How does a small protein grip a surface where oily groups and charges lie side by side? This site, on the 16S rRNA methyltransferase RsmD from Desulfobacteraceae, combines a helix, a strand edge and nearby loops. A binder must cover the nonpolar parts while leaving the polar ones either a partner or access to water.

Target: MRIIAGSLKRRSIKAPSGTDTRPTSDRLRESLFSILGSDRVQGARVLDLFAGTGALGMEALSRGALSAVFVEQHPQALKVLYYNIENLGLEDRSRIIKWNIRKDLRCLRNEAPFDLIFMDPPYGRGLTAITLEHLKKSGLLTSASCIICEHTAEDPLPPEKEGFIREDLRVYGKTLLARLSFLSDKEESH

Starting minibinder, 63 residues: MKRYKIEMTPKQFEEIKKELGDIKYIEVTDPEGELIVFISVNEKQAKKVEKKLSKKGLKLLEE

The predicted pose of the binder on its target:
Amino acid sequence: MRIIAGSLKRRSIKAPSGTDTRPTSDRLRESLFSILGSDRVQGARVLDLFAGTGALGMEALSRGALSAVFVEQHPQALKVLYYNIENLGLEDRSRIIKWNIRKDLRCLRNEAPFDLIFMDPPYGRGLTAITLEHLKKSGLLTSASCIICEHTAEDPLPPEKEGFIREDLRVYGKTLLARLSFLSDKEESH
Amino acid sequence: MKRYKIEMTPKQFEEIKKELGDIKYIEVTDPEGELIVFISVNEKQAKKVEKKLSKKGLKLLEE
């Protein structure tokens, strides 16, 4: 796969051997960043949950994001993340955290809030709702935060009364690409 | 150029960070384990880094 736009346009991103090489990954990323627009990406503090190859966070960095934190637990994915960060010269704007997101997000307890959050959890594990609940409790979100959630109908978003408002939805086969905003209970009083 | 890793505590990393000079590194934080720092360096650089690490009881491990 390749970086689509920005300072690293057309640079290669390595994927793990014998895994996802589908051309639709590039189309999905292009659509995702079209939904975001440059205003949400430029200068953003990015969080890439279930980072995998890091393609989403690295695309954001190429398009002018300030920094990215990549959270991943699998050793093979962590090696690929390191390789891609190094190959693209992104060391000074990137951090990797080895963590099991299903457990919680306490690995991020000392982080300032993020402007842009990507989450592409493995399908069929109920991780979409679990991860959004962890984000809600974490103090990592503000009303200005934008969450991009890749999920399927079998792994639905939580009800909007829990604070995540779907602002946009795009459908690509079984894949649902949702842009979410967050309404904090604390921010309701202001 | 070869890839190496260094396993250490965050405190140990703060002690050696300046000694890496212009060598770029990637930090993998593991809150339930040790910090892992990755570097990619040539043989000359690796020998210099290895010497500095050994003074602090740390090892440079080839990937």

Every structure and binding outcome here is computed, and none is measured.

At the start, the binder's second strand forms backbone hydrogen bonds with the target's Ile96 and Lys98, while neighbouring side chains meet the helix bearing the target's Tyr82 and Glu86. All mutations are in the binder, and every residue numbered above 63 belongs to the target. Each mutant is made from, and compared with, the best design so far.

## Positions 25 and 38

What happens if we change tyrosine 25 to glutamate and phenylalanine 38 to glutamate? Tyr25 only grazes the target's Glu91, while Phe38 rests against Tyr82.

Result: The mutant is far less likely to bind, by the model, and has no reliable pose. Losing ring contact with Tyr82 could hurt, as could adding negative charge near Glu86 and Glu91. The two mutations cannot be separated.

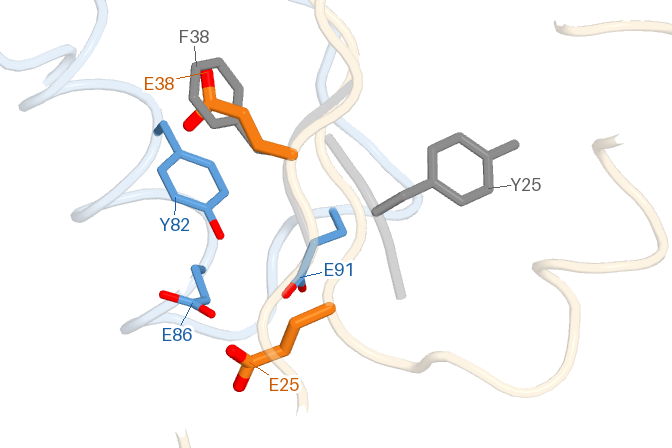
Glu25 and Glu38, overlaid on the earlier pose near Tyr82, Glu86 and Glu91, with old side chains gray, new ones orange and target residues blue. Only one of the repeated predictions is pictured each time, with dashes for its possible hydrogen bonds; only those that persist from model to model count as bonds in the text.

## Positions 26 and 27

How about isoleucine 26 to valine with glutamate 27 to alanine? Ile26 touches the target's Tyr82, Ile85, Glu86, Glu91 and Ile96, and Glu27 pairs with Ile96 through the backbone.

Result: The pair is expected to enhance affinity, and both mutations are kept. Val26 retains every partner but Glu86, and Ala27 only brushes Ile96. The binder's Thr29 gains a hydrogen bond to the Ile96 backbone, while its Ile39 loses one to Tyr82 and its Glu63 loses a salt bridge to Lys79. Smaller side chains may let the strand settle differently, though neither earns the credit alone.

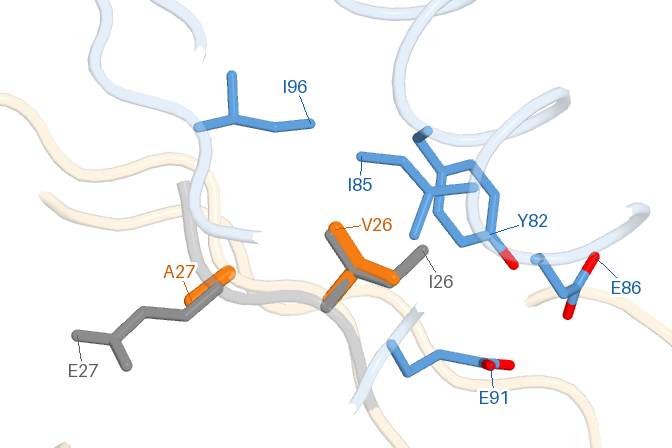
Val26 and Ala27 with the target's Tyr82, Ile85, Glu86, Glu91 and Ile96.

## Position 26

What does valine 26 to leucine do? Val26 nestles among the target's Tyr82, Ile85, Glu91 and Ile96.

Result: Predicted affinity falls, and no dependable pose emerges. Shape is the likely issue: valine and isoleucine branch next to the backbone, which suits a strand, whereas leucine carries its bulk farther out.

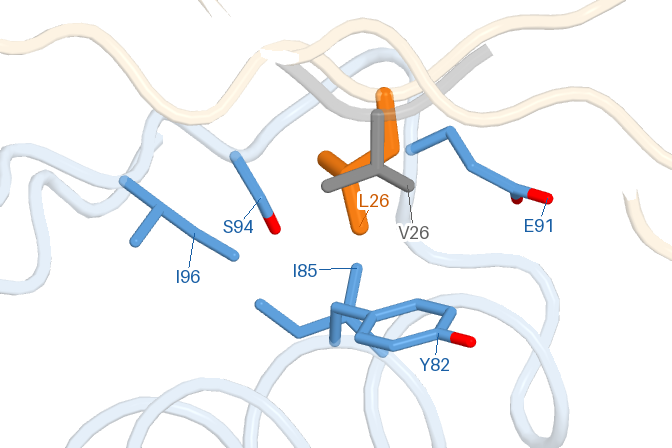
Leu26 amid the target's Tyr82, Ile85, Glu91 and Ile96.

## Positions 26 and 32

And valine 26 to leucine together with glutamate 32 to phenylalanine? Val26 has those same neighbours, while Glu32 lies against the target's Trp99 and forms a salt bridge with Lys103.

Result: By the model, binding becomes much less likely, with no trustworthy pose. This is a larger setback than leucine alone, suggesting that a ring cannot make up for the charge that paired with Lys103.

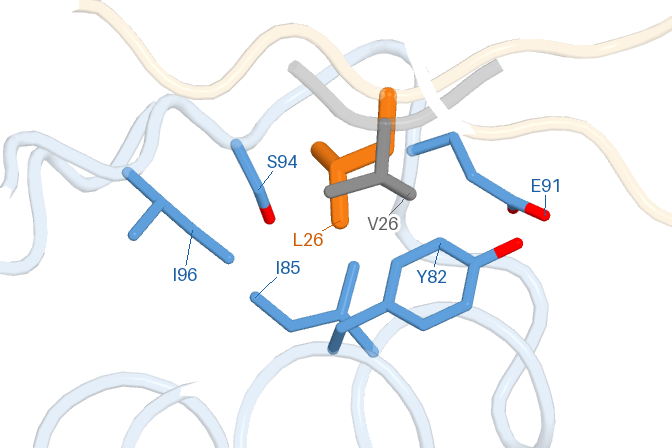
The Leu26 mutation beside the target's Tyr82, Ile85, Glu91 and Ile96.

## Position 39

What follows from isoleucine 39 to arginine? Ile39, in the third strand, hardly reaches the target's Glu86.

Result: A large reduction in affinity is expected, and the model cannot place the binder with confidence. So faint a contact does not explain this. Perhaps Ile39 supports the binder's own core, where a charge would be costly.

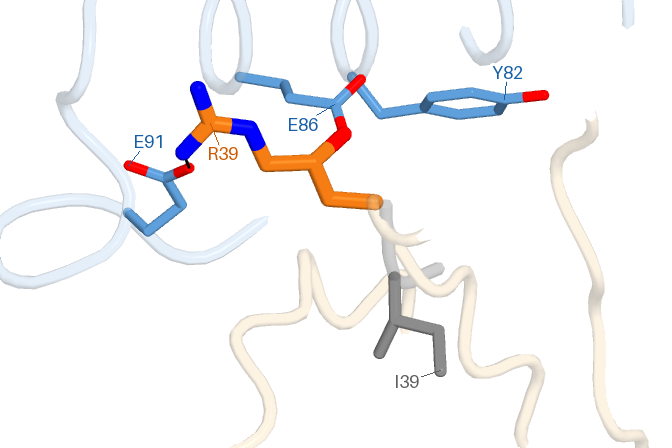
Arg39 near the target's Tyr82, Glu86 and Glu91.

## Position 32

What about glutamate 32 to methionine? Glu32 meets both Trp99 and Lys103 on the target.

Result: This mutant is less likely to bind, by the model. Met32 still lies against Trp99, but the salt bridge is gone, so the carboxylate probably supplies something that nonpolar contact cannot.

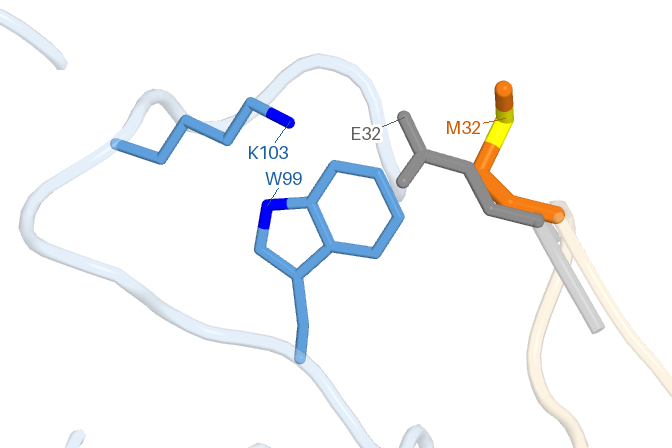
Met32 with the target's Trp99 and Lys103.

## Position 31

How does proline 31 to aspartate fare? Pro31 sits in a loop against the target's Trp99 and Cys107.

Result: The mutation is expected to reduce affinity. Asp31 keeps Trp99 and adds a backbone hydrogen bond with Lys98, but leaves Cys107. The binder's Glu32 loses both partners, and Thr29 loses a hydrogen bond to Ile96. Proline's rigid ring seems to hold its neighbours in position.

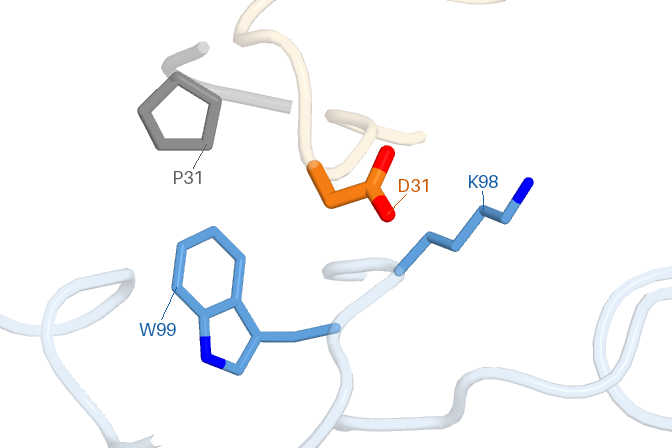
Asp31 by the target's Lys98 and Trp99, with the old binder overlaid on the new pose.

## Position 28

What comes of valine 28 to isoleucine? Val28 contacts the target's Ile96.

Result: By the model, the mutant is more likely to bind, and Ile28 is carried forward. It keeps Ile96 and also reaches Leu78. The extra carbon probably fills nonpolar space between the target's helix and strand while preserving the branching that strands favor.

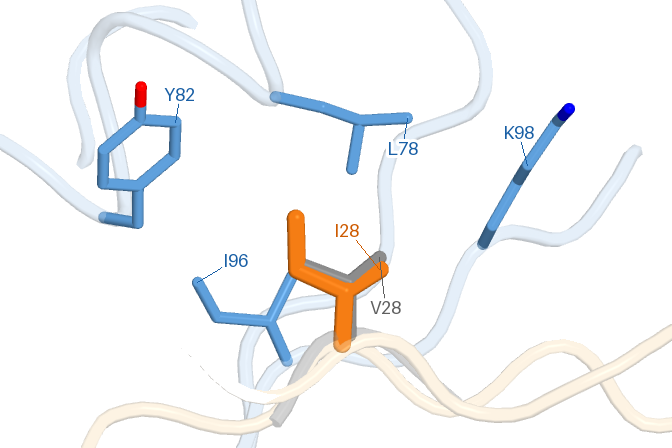
Ile28 among the target's Leu78, Tyr82, Ile96 and Lys98.

## Position 26

Suppose we change valine 26 to histidine? In the current design, Val26 touches the target's Tyr82, Ile85, Glu86 and Glu91.

Result: Expected affinity drops sharply, and the pose is uncertain. Despite the nearby acids, a flat polar ring probably fits poorly in a space that suits a compact, branched hydrocarbon.

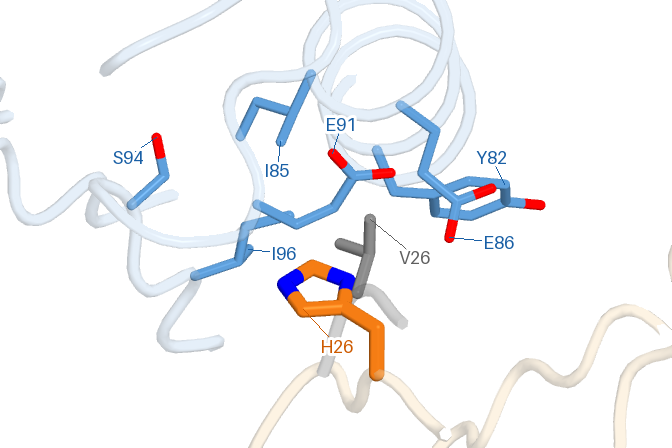
His26 with the target's Tyr82, Ile85, Glu86, Glu91 and Ile96.

## Position 3

What is the effect of arginine 3 to leucine? Arg3 lies along the target's Tyr83 and forms a salt bridge with Glu86.

Result: The model makes binding far less likely and settles on no clear pose. Leucine could offer Tyr83 a nonpolar surface, but it lacks the reach and charge to pair with Glu86, which may be the decisive loss.

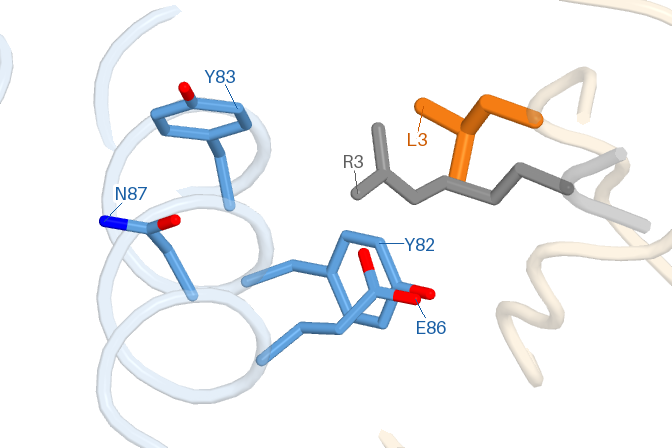
Leu3 facing the target's Tyr82, Tyr83, Glu86 and Asn87.

## Positions 25 and 26

What if we combine tyrosine 25 to phenylalanine with valine 26 to glutamate? Tyr25 skims the target's Glu91, and Val26 sits against Tyr82, Ile85, Glu86 and Glu91.

Result: Together they are expected to reduce affinity greatly, leaving no credible pose. An acid partly buried beside two target acids is the likelier culprit, although the missing tyrosine hydroxyl is not tested separately.

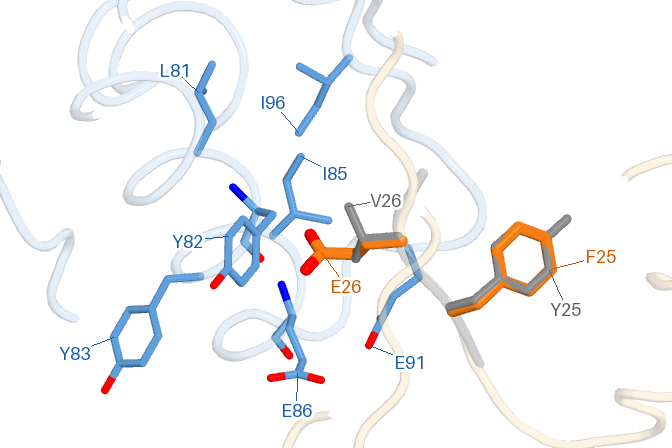
Phe25 and Glu26, overlaid on the earlier pose near the target's Tyr82, Ile85, Glu86 and Glu91.

## Positions 3 and 32

Where do arginine 3 to valine and glutamate 32 to glutamine lead? Arg3 engages the target's Tyr83 and Glu86, and Glu32 engages Trp99 and Lys103.

Result: This mutant is much less likely to bind, by the model, which finds no convincing pose. Neither new side chain can form a salt bridge. That fits the earlier single mutations at these positions, though each one's share is unknown.

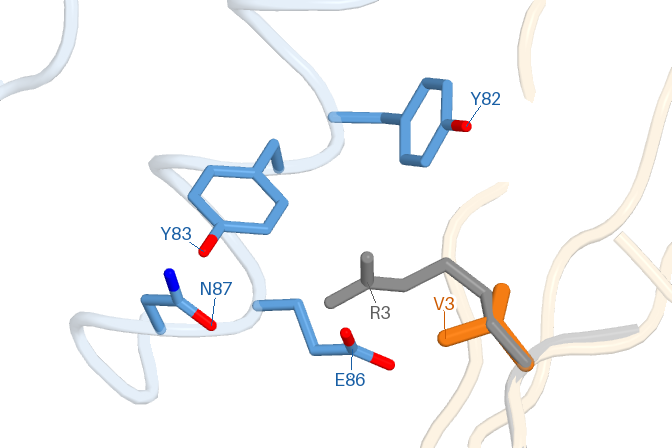
Val3, overlaid on the earlier pose near the target's Tyr82, Tyr83, Glu86 and Asn87.

## Position 29

What should we expect from threonine 29 to glutamate? The backbone of Thr29 hydrogen-bonds with the target's Ile96 and Lys98.

Result: Predicted affinity rises, and Glu29 joins the best design so far. It preserves the backbone pairing, touches Ile97 and forms a salt bridge with Arg95. The longer, acidic side chain apparently reaches a charge that threonine left unused.

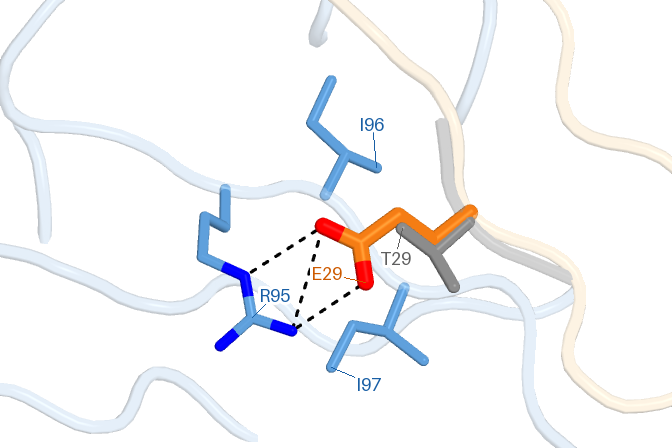
Glu29 alongside the target's Arg95, Ile96 and Ile97.

## Positions 26 and 29

Now what of valine 26 to isoleucine with glutamate 29 to lysine? Val26 meets the target's Tyr82, Ile85, Glu86 and Glu91. Glu29 pairs with Arg95, touches Ile97 and bonds to the backbones of Ile96 and Lys98.

Result: A steep loss of affinity is expected. Ile26 adds contact with Ile96, but Lys29 keeps only the backbone bond to Lys98. The binder's loop also shifts: Asp30 leaves Lys98, and Pro31 trades Ile97 and Cys107 for Lys98. Since the starting design accommodates Ile26, repulsion between Lys29 and Arg95 is the stronger suspect.

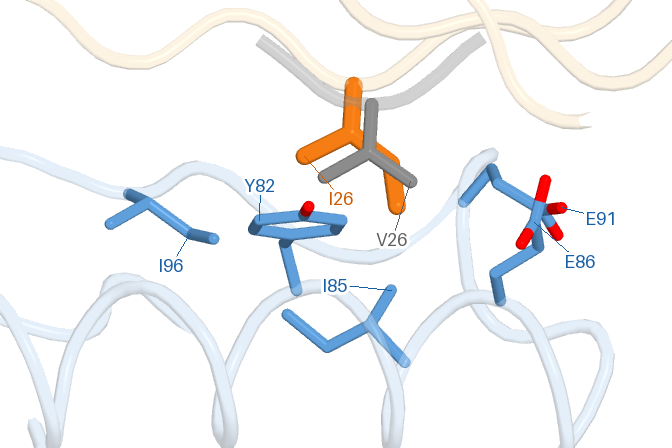
The Ile26 mutation among the target's Tyr82, Ile85, Glu86, Glu91 and Ile96.

## Positions 3 and 29

How do arginine 3 to lysine and glutamate 29 to proline behave together? Arg3 contacts the target's Tyr83 and Glu86, and now hydrogen-bonds to Asn87. Glu29 holds Arg95 and lies along the strand from Ile96 to Lys98.

Result: Binding is far less likely, by the model, and no firm pose appears. Proline has neither a charge nor a backbone NH for strand pairing, while lysine offers fewer hydrogen bonds than arginine. Either could contribute.

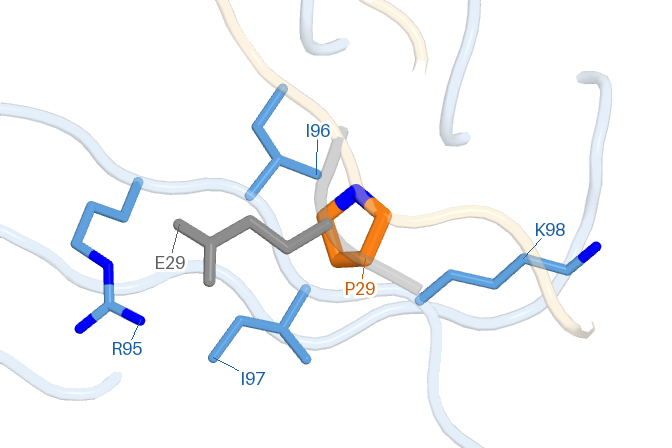
Pro29, overlaid on the earlier pose beside the target's Arg95, Ile96, Ile97 and Lys98.

## Positions 35 and 40

What about leucine 35 to valine plus serine 40 to lysine? Leu35 has no consistent target contact, and Ser40 hydrogen-bonds to Glu86.

Result: The combination is expected to enhance affinity, so both mutations stay. Val35 likewise has no regular target partner, Lys40 rests against Glu86, and the binder's Glu29 loses contact with Ile97. Positive charge near Glu86 may help, though no new salt bridge appears, and valine may steady the binder's strand. The contacts leave the cause open.

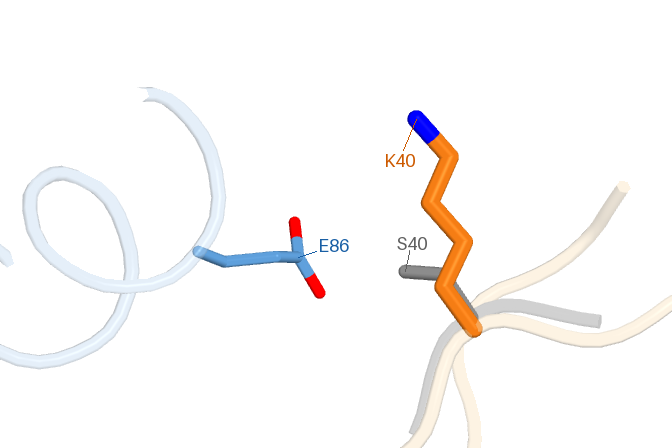
Lys40 next to the target's Glu86.

## Position 24

What happens with lysine 24 to asparagine? Lys24 leans on the target's Glu91 and, in this design, forms a salt bridge with Asp92.

Result: By the model, the chance of binding goes down. Asn24 keeps Glu91 but loses the salt bridge, suggesting that this acidic loop prefers a long, positive partner.

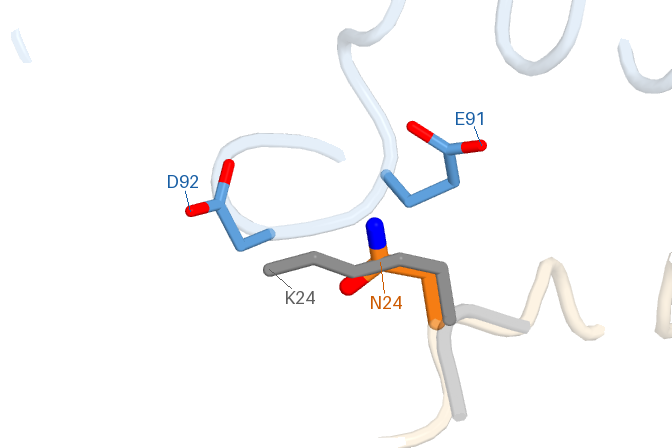
Asn24 near the target's Glu91 and Asp92.

## Position 63

What does glutamate 63 to methionine change? Glu63, at the binder's C-terminus, now hydrogen-bonds to the target's Tyr82.

Result: Predicted affinity is essentially unchanged, and Glu63 stays. Met63 only grazes Tyr82, and the binder's Arg3 loses contact with Tyr83. A hydrogen bond from a mobile chain end may be worth little.

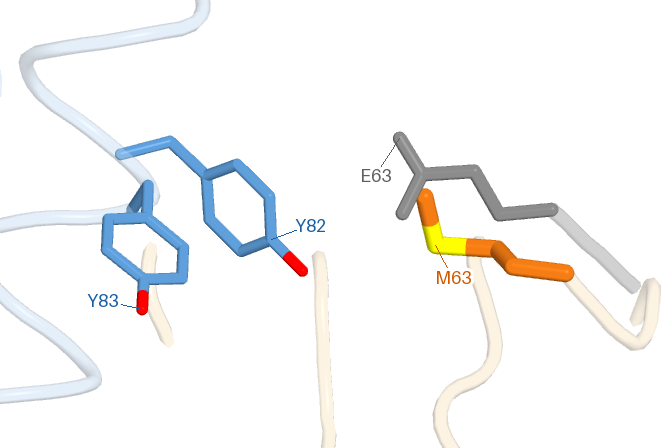
Met63 by the target's Tyr82 and Tyr83.

## What this target wants

The best design overall carries Val26, Ala27, Ile28, Glu29, Val35 and Lys40. By the model, it is far more likely to bind than the starting design, and its interface is predicted with confidence.

Final sequence: MKRYKIEMTPKQFEEIKKELGDIKYVAIEDPEGEVIVFIKVNEKQAKKVEKKLSKKGLKLLEE

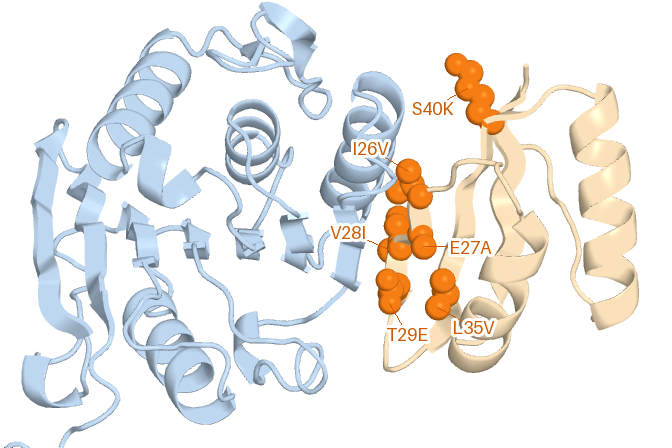
The final complex, with the target pale blue, the binder pale orange and side chains that differ from the start as orange spheres.

The predictions favor a binder strand that pairs with the backbone of the target's Ile96 and Lys98 and presents branched nonpolar side chains: Val26 against Tyr82 and Ile85, and Ile28 against Leu78 and Ile96. The binder's Pro31 fits against Trp99 and Cys107, and its Phe38 covers Tyr82, although Phe38 is never tested alone.

Around this centre, they favor matched charges. Arg3 faces the target's Glu86, Lys24 faces Asp92, Glu29 faces Arg95 and Glu32 faces Lys103. Lys40 also suits the neighbourhood of Glu86, with less certain credit, while position 63 appears tolerant.

They disfavor leucine or polar side chains at 26, aspartate in place of Pro31, arginine at 39, and removal of any of those four salt bridges. Lysine and proline at 29 also look risky, though each is seen only alongside another mutation.